The target is a PIN domain-containing protein from Candidatus Pacearchaeota.

Target sequence: MVCLDSDVLINFLRKDAKTILLFGNLKSRKETLSITSINSFELIKGISRSSNMNQAQVLKFLSNFKIYDFNFDSSKKAADIFNDLKSKGEIIELPDIMIASIVIANNERLITKNINHFERISGLNVSDI

Starting minibinder sequence: QERFRSFFFLFPPGKSLSEAIEAIIKFLYSDEEIEKLKGYAKEIAKKNPNLPSWEIWYRALELLKKEEEQ

The two are predicted to dock like this:
């Protein structure tokens, strides 16, 4: 099973050829596609306008994914990640910490176009497109 | 809208790479755009008989994107 970051979803909706091939590859290998509730928030919040989709279309698109929630277990992971990064003087946006915490808590792997944002997070299995 | 035909059809199990890409294309593109993509893929495959499916589709998708940027 694989978890997809918001930038992967956005590029798919913008018809990026590499991202289309990624989705085709994952489906041909019978991979279950998942996202976090943080990624669903990011897409619903305002990205639908740039993809020429309304909110109903975005919600229908997102219904094709297993969605992992931010919960008590992931909140503990997020706090650990935040404190570890703070002790190193690293600055990472809270949504990225929350996304990583959910992926780690569910023993998933993350695919993103911004691997540099996530490589600094210990215990995260992350890869680029 | 009509270009987002069926979300349930997008992620059926047990597809080949080519079948998976075709389902995705039906989700993302209009019928007119699909006809163009199929035409590009056919021409590329003809000129390049040893190309793998993923590269044929990659080139076809890039040609359509290039045309739309004009």
């Amino acid at each position: 099973m694989v978890c997809l970051d918001s930038d992967v979803l956005i590029n798919f909706l913008r018809k990026d050829a590499k991202t289309i091939l990624l989705f085709g590859n994952l489906k041909s290998r019978k991979e279950t596609l998942s996202i976090t509730s943080i990624n669903s928030f990011e897409l619903i919040k305002g990205i639908s306008r740039s993809s020429n989709m309304n909110q109903a279309q975005v919600l229908k698109f997102l219904s094709n994914f297993k969605i992992y929630d931010f919960n008590f277990d992931s909140s503990k992971k997020a706090a650990d990640i935040f404190n570890d990064l703070k002790s190193k003087g690293e600055i990472i946006e809270l949504p990225d910490i929350m996304i990583a915490s959910i992926v780690i808590a569910n023993n998933e792997r993350l695919i993103t176009k911004n691997i540099n944002h996530f490589e600094r997070i210990s215990g995260l299995n992350v890869s680029d497109i | 809208q009509e270009r987002f035909r069926s979300f349930f059809f997008l992620f059926p199990p047990g597809k080949s790479l080519s079948e998976a890409i075709e389902a995705i294309i039906k989700f993302l593109y209009s019928d007119e755009e699909i006809e163009k993509l199929k035409g590009y893929a056919k021409e590329i495959a003809k000129k390049n008989p040893n190309l793998p499916s993923w590269e044929i589709w990659y080139r076809a998708l890039e040609l359509l994107k290039k045309e739309e940027e004009q």

Every structure here, and every gain, loss or tie, is a computational estimate rather than a measurement.

The first variant, Phe4His/Phe11Met/Leu61Gln, comes out behind the starting design in the prediction. Binder Phe4 originally rests against target Met53 and Gln57, Phe11 against target Lys27, Leu33, Asn64 and Phe65, and Leu61 against target Ala17 and Ile20. The variant docks differently: His4 grazes target Asn114, Met11 meets target Ile47, and Gln61 hydrogen-bonds to the backbone of target Ser63. These contacts apparently do not repay the lost packing, and the substitutions are dropped.

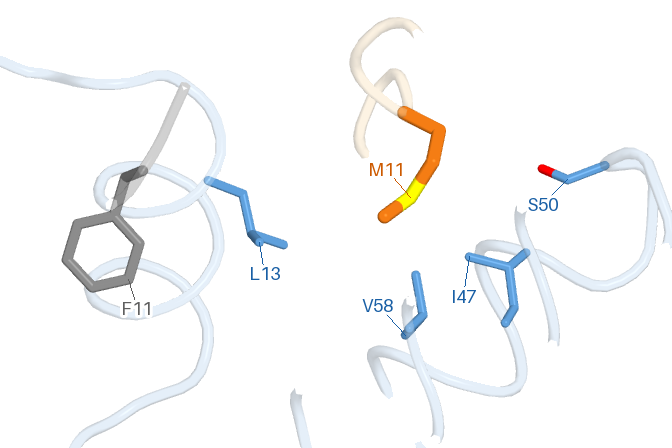
Phe11Met near target Leu13, Ile47, Ser50 and Val58, with the old binder laid onto the new pose (old side chain gray, new one orange, target residues blue). These views use one predicted model apiece and draw its polar contacts as dashes; the description keeps to bonds found in a majority of the models.

Arg3Tyr/Phe8Trp/Glu33Pro comes out far behind the start, with no reliable placement on the target. Binder Arg3 has no steady partner, while Phe8 and Glu33 only brush target Asn64 and Lys15, respectively, so lost contacts explain little. Proline may disturb the binder's third helix.

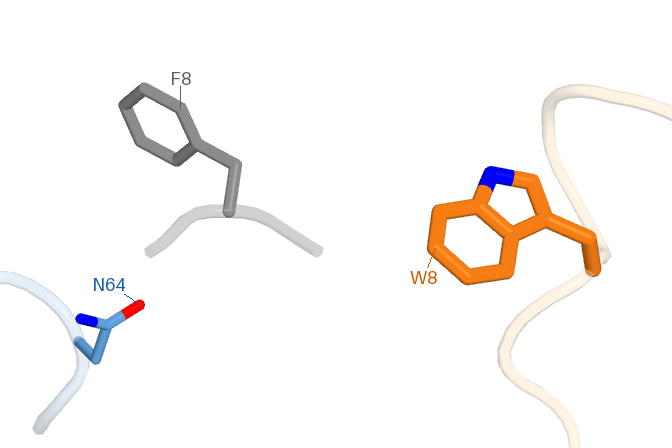
Phe8Trp beside target Asn64, with the variant laid onto the earlier pose.

With Phe7Tyr/Phe11Tyr/Phe27Gln, the prediction puts the binder far behind and cannot settle on a complex. All three original rings touch the target, with binder Phe7 against target Phe61 and Asn64, and binder Phe27 against target Phe12 and Phe61. A polar glutamine on that aromatic patch is a plausible cause.

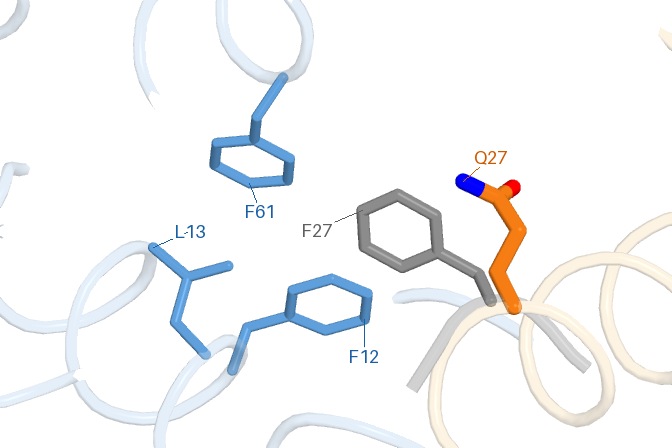
Phe27Gln near target Phe12, Leu13 and Phe61, with the variant laid onto the earlier pose.

Phe11Tyr/Ile24Val/Glu62Ile comes out ahead and becomes the best design so far. In a shifted pose, the binder's smaller Val24 still meets target Phe12 and Phe23, while nearby Ala20 and Ala23 gain target Ser28 and Lys27, respectively. Valine may let this helix sit closer. Binder Tyr11 loses its steady contacts and Ile62 only skims target Ala17, so neither explains the gain directly.

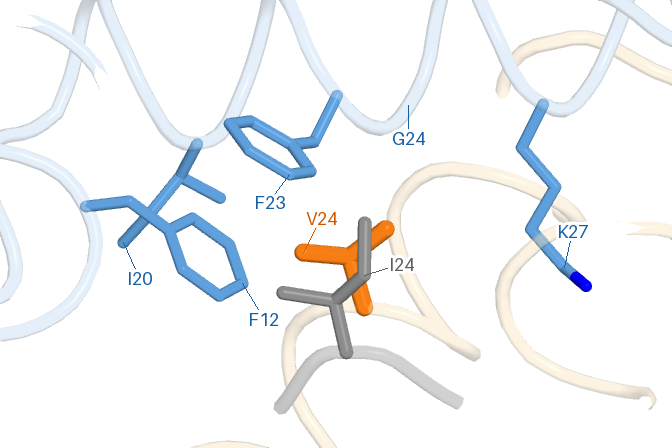
Ile24Val among target Phe12, Ile20, Phe23, Gly24 and Lys27.

Built on that design, Leu10Phe/Val24Ile/Lys65Leu falls far behind, and its pose is uncertain. Binder Leu10 has no steady contact, and Lys65 only grazes target Arg14, Lys15 and Asp16. Isoleucine could crowd target Phe12 and Phe23 in the shifted arrangement, but the starting design accommodates it, so the other substitutions may matter as much.

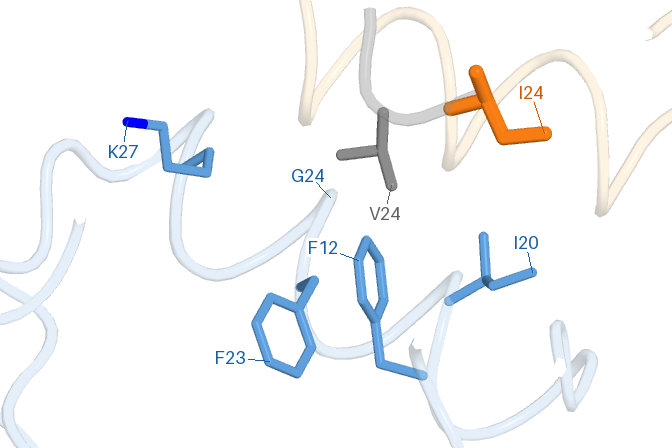
Val24Ile among target Phe12, Ile20, Phe23, Gly24 and Lys27.

Tyr11Ala/Tyr29Phe/Tyr58Phe comes out level with the best design so far and, like every tie, is set aside. Binder Phe29 keeps target Lys15 and Ile20, and Phe58 keeps target Ala17 and Leu21, suggesting that the rings matter more than the hydroxyls. Tyr11 has no steady contact to lose in this pose.

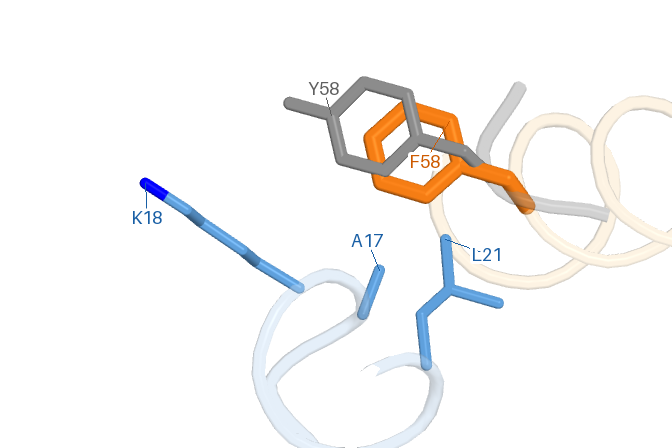
Tyr58Phe beside target Ala17, Lys18 and Leu21.

Ser16Arg/Glu22Met/Trp54Met moves ahead in the prediction, and these substitutions are carried forward too. Where binder Trp54 only brushes target Leu21, Met54 lies against both Leu21 and Asn25, perhaps because a flexible chain follows the target helix better than a rigid ring. Binder Arg16 skims target Ser28, as serine does, and Met22 has no steady partner. The pose also shifts, bringing binder Phe7 onto target Leu22, Leu26 and Ile111. No single substitution can take the credit.

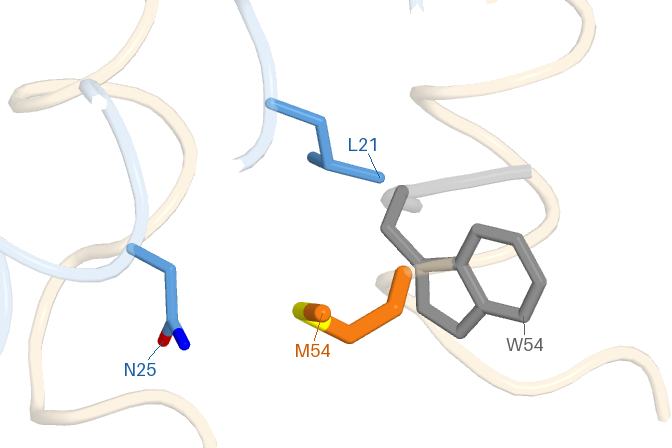
Trp54Met beside target Leu21 and Asn25.

Against this new best design, Leu28Asn/Tyr58Glu/Glu69Ala comes out far behind. Binder Leu28 nestles among target Phe12, Leu13, Lys15 and Ile20, whereas Asn28 holds only Phe12, adding a hydrogen bond to its backbone. Binder Glu58 keeps target Leu21 but loses Ala17 and Lys18, and position 69 stays clear of the target. A new salt bridge from binder Glu33 to target Lys15 seems poor compensation for the lost nonpolar surface.

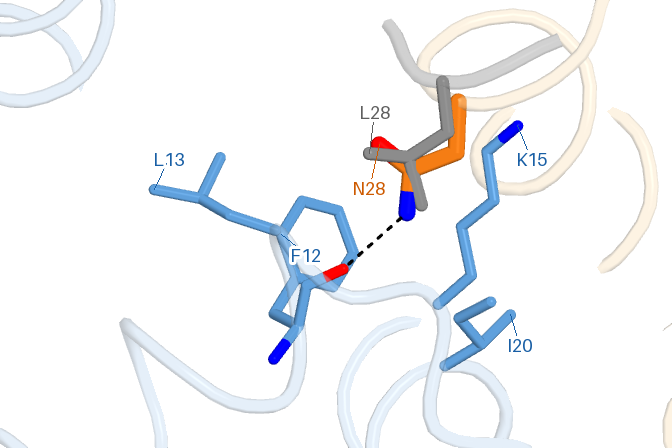
Leu28Asn among target Phe12, Leu13, Lys15 and Ile20.

The prediction finds little difference for Glu2Asn/Asn50Gly/Leu61Ile. Binder positions 2 and 50 lie in loops without steady target contacts. Ile61 keeps target Ala17 and Ile20, and although it lets go of target Leu21, binder Ile21 picks that residue up. Either branched hydrocarbon appears acceptable at position 61.

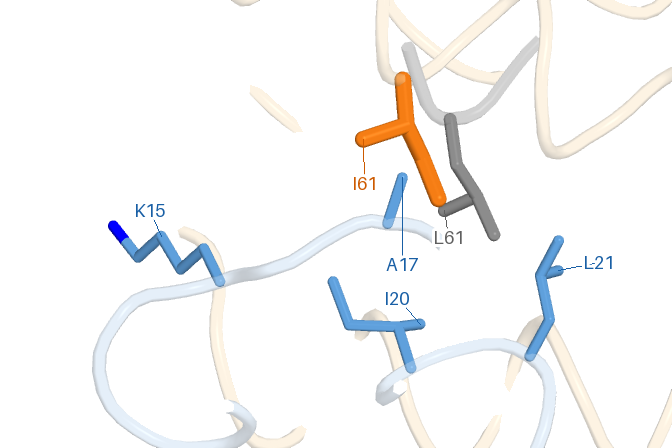
Leu61Ile near target Lys15, Ala17, Ile20 and Leu21.

Lys26Gln/Tyr58Glu/Leu61Ile comes out behind. Binder position 26 has no steady contact, and Ile61 is tolerated in the previous variant, which casts suspicion on Glu58. It again gives up target Ala17 and Lys18, and the shifted pose takes binder Phe7 off its hydrophobic patch.

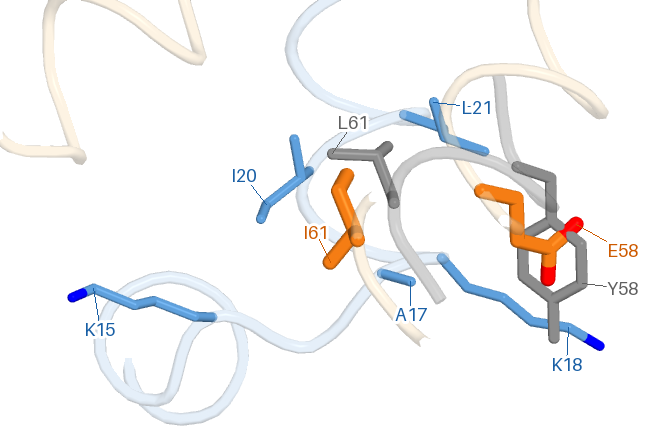
Leu61Ile and Tyr58Glu near target Lys15, Ala17, Lys18, Ile20 and Leu21.

Gly14Gln/Leu61Asn/Lys65Pro lands far behind, with no dependable pose. The binder's loop residue Gly14 makes a backbone hydrogen bond to target Ser28, which may rely on glycine's flexibility. Asn61 puts a polar group where leucine covers target Ala17, Ile20 and Leu21. Pro65 replaces a lysine that leans on target Lys15, and may bend the binder's fourth helix.

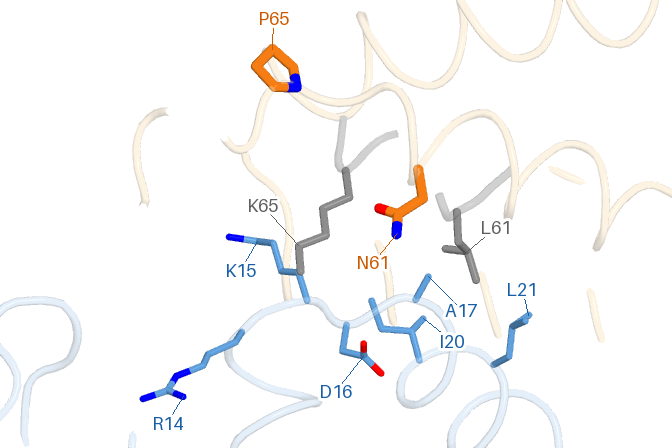
Leu61Asn and Lys65Pro near target Arg14, Lys15, Asp16, Ala17, Ile20 and Leu21.

For Pro13Glu/Ala23Trp/Met54Ala, the predicted result is a tie. Binder Glu13 loses proline's faint contacts, Trp23 meets target Lys27 as alanine does, and Ala54 hardly reaches target Leu21. As the pose shifts, binder Leu17 gains target Gly24 and Asn25, and binder Ile21 gains target Leu21, possibly covering for the missing methionine.

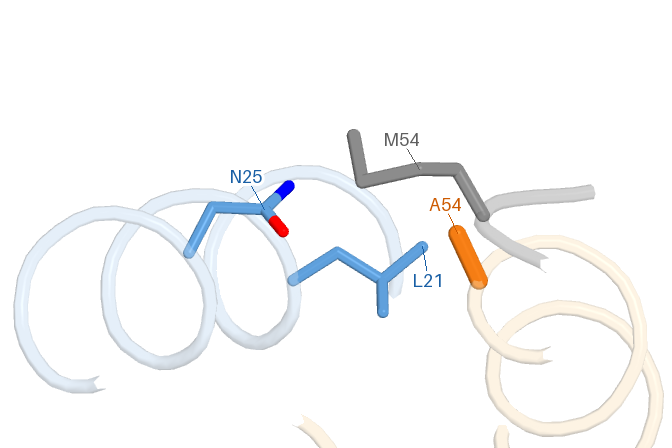
Met54Ala beside target Leu21 and Asn25.

Phe7Trp/Pro12Glu/Ile21Val comes out behind the best design so far. The binder's larger Trp7 keeps target Leu22 but loses Leu26 and Ile111, and Glu12 lacks proline's backbone hydrogen bond to target Arg29. Binder Val21 gains a firmer contact with target Leu21, but Phe8 and Tyr11 both lose contacts with target Asn25. The cost may lie in loosening this whole stretch.

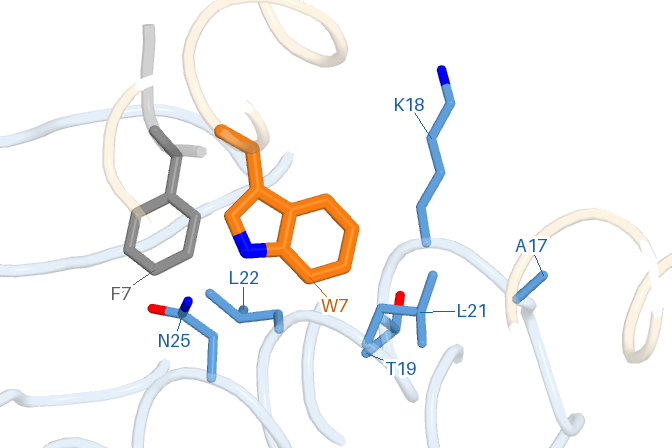
Phe7Trp near target Lys18, Leu21, Leu22 and Asn25, with the old binder laid onto the new pose.

The prediction places Tyr11Met/Tyr29Gln/Met54Leu far behind and finds no convincing complex. In the best design so far, binder Tyr11 lies against target Arg29 and Arg109 and hydrogen-bonds to Arg109, a bond methionine is ill suited to replace. Gln29 removes the ring beside target Lys15, while Leu54 is a milder change next to target Leu21 and Asn25. Either lost ring could contribute.

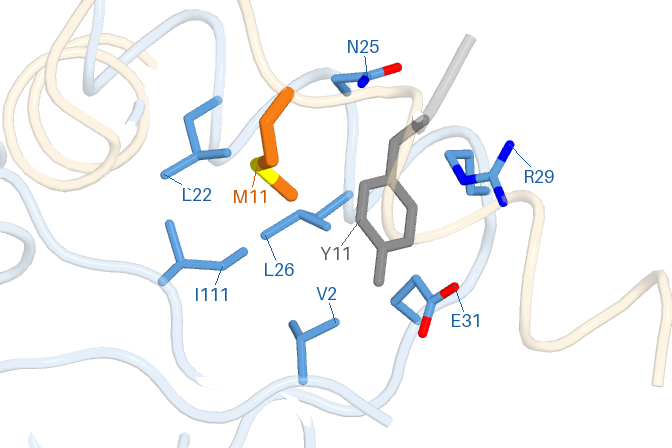
Tyr11Met near target Asn25, Leu26, Arg29 and Ile111, with the variant laid onto the earlier pose.

Phe7Ala/Pro13Tyr/Ile25Phe holds level. The pose shifts, leaving binder Ala7 just within reach of target Ser63 and Asn64, and binder Phe8 away from target Leu21, Leu22 and Asn25. Meanwhile binder Tyr13 gains target Lys27, and Phe25 settles against target Ile20. Phe7 thus seems dispensable when packing is added elsewhere.

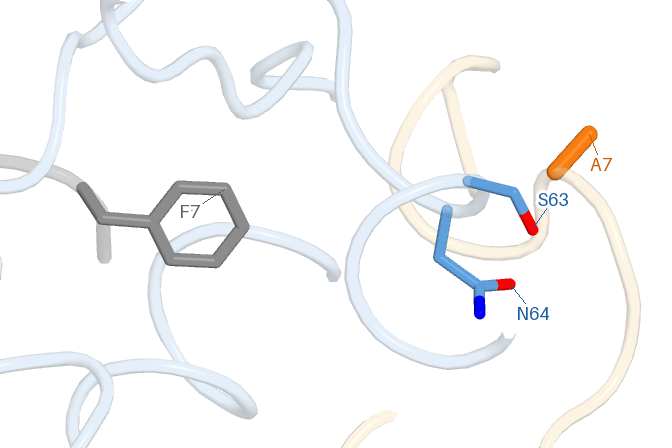
Phe7Ala near target Ser63 and Asn64, with the old binder laid onto the new pose.

Pro12Phe/Phe27Trp/Tyr29Phe comes out neither ahead nor behind. Binder Trp27 spreads over target Phe12, Phe23, Lys27, Leu33, Phe61 and Phe65 and hydrogen-bonds to Asn64, while binder Phe29 adds target Ile20. However, binder position 12 loses its backbone bond, Phe7 leaves its patch, and Arg16 approaches the like-charged target Lys30. The gains and losses may cancel.

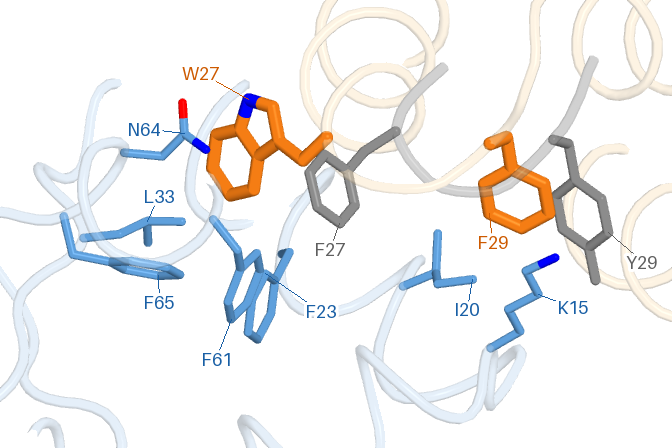
Phe27Trp and Tyr29Phe near target Lys15, Ile20, Phe23, Leu33, Phe61, Asn64 and Phe65.

Phe7Tyr/Tyr58Gln/Lys65Asn slips behind in the prediction. In a shifted pose, binder Tyr7 has no steady contact, and Asn65 trades packing against target Lys15 for a hydrogen bond to its backbone. Binder Gln58, like glutamate, retains only target Leu21, which suggests that losing the ring is costly even without adding a charge.

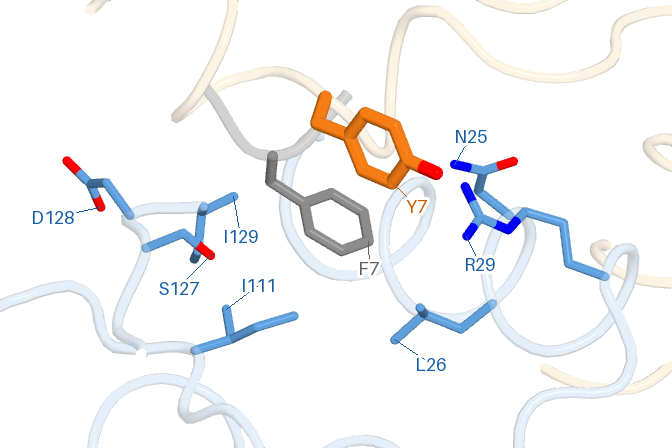
Phe7Tyr near target Asn25, Leu26, Arg29, Ile111 and Ile129.

Phe4His/Phe8Leu/Tyr29Gln comes out far behind, and the binder cannot be placed with confidence. Binder Phe4 has no steady contact in the best design so far, but Phe8 covers target Leu21, Leu22 and Asn25, and Tyr29 rests on target Lys15. Losing those rings is the likelier explanation.

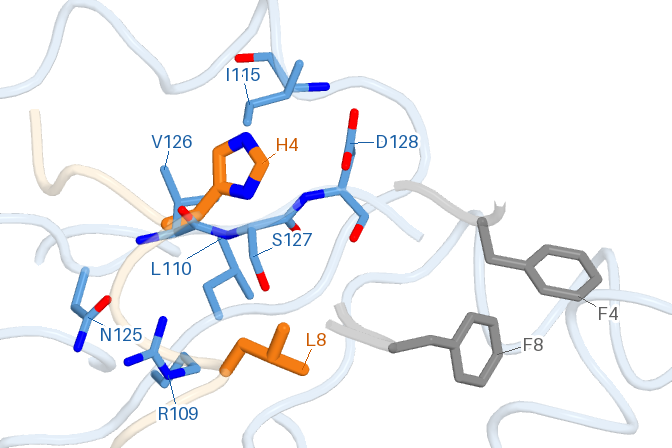
Phe8Leu and Phe4His near target Arg109, Leu110, Ile115 and Asp128, with the variant laid onto the earlier pose.

With Phe8Ile/Ile25Leu/Tyr29Asp, the design ends up far behind and without a trustworthy pose. Binder Ile25 only grazes target Ile20, so the rings at positions 8 and 29 are again the main suspects. Aspartate might be expected to suit target Lys15, but a ring lying along the lysine's hydrocarbon chain may serve better.

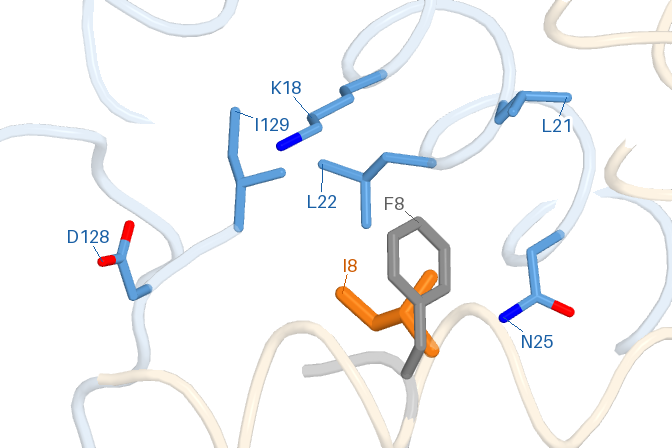
Phe8Ile near target Lys18, Leu21, Leu22 and Asn25.

The best design overall combines Phe11Tyr/Ile24Val/Glu62Ile with Ser16Arg/Glu22Met/Trp54Met. It comes out far ahead of the start in the prediction, with a confidently modelled interface.

Final sequence: QERFRSFFFLYPPGKRLSEAIMAVIKFLYSDEEIEKLKGYAKEIAKKNPNLPSMEIWYRALILLKKEEEQ

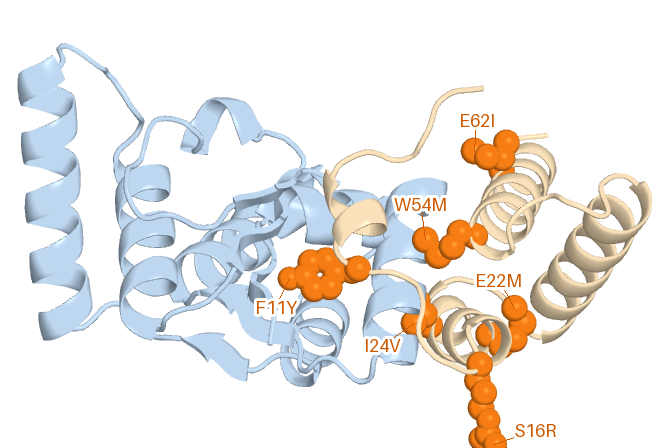
The final complex, with the target pale blue, the binder pale orange and the side chains that differ from the start as orange spheres.

The predictions favor a binder that covers the target's helical surface from Phe12 to Ser28 with nonpolar side chains. On the binder's second helix, they favor valine at 24 and leucine at 28 around target Phe12, and an aromatic ring at 27 against target Phe61. Tyrosine or phenylalanine suits binder position 29, beside target Lys15. On the fourth helix, a ring at 58 and leucine or isoleucine at 61 cover target Ala17, Ile20 and Leu21, with Met54 a helpful-looking but replaceable neighbor.

At the edge, the favored design lays binder Phe7 and Phe8 over target Leu22 and hydrogen-bonds Tyr11 to target Arg109. It also makes backbone hydrogen bonds from binder positions 11, 12 and 14, and a salt bridge from binder Glu68 to target Lys15. Several tied variants give up some edge contacts, so these appear more negotiable than the center.

The predictions argue against small or flexible polar residues at binder positions 27, 28, 29, 58 and 61, against replacing Phe8, and against prolines in helices. Because substitutions always come in groups, each preference is an inference, but a new hydrogen bond or salt bridge never rescues a variant that gives up central hydrophobic packing.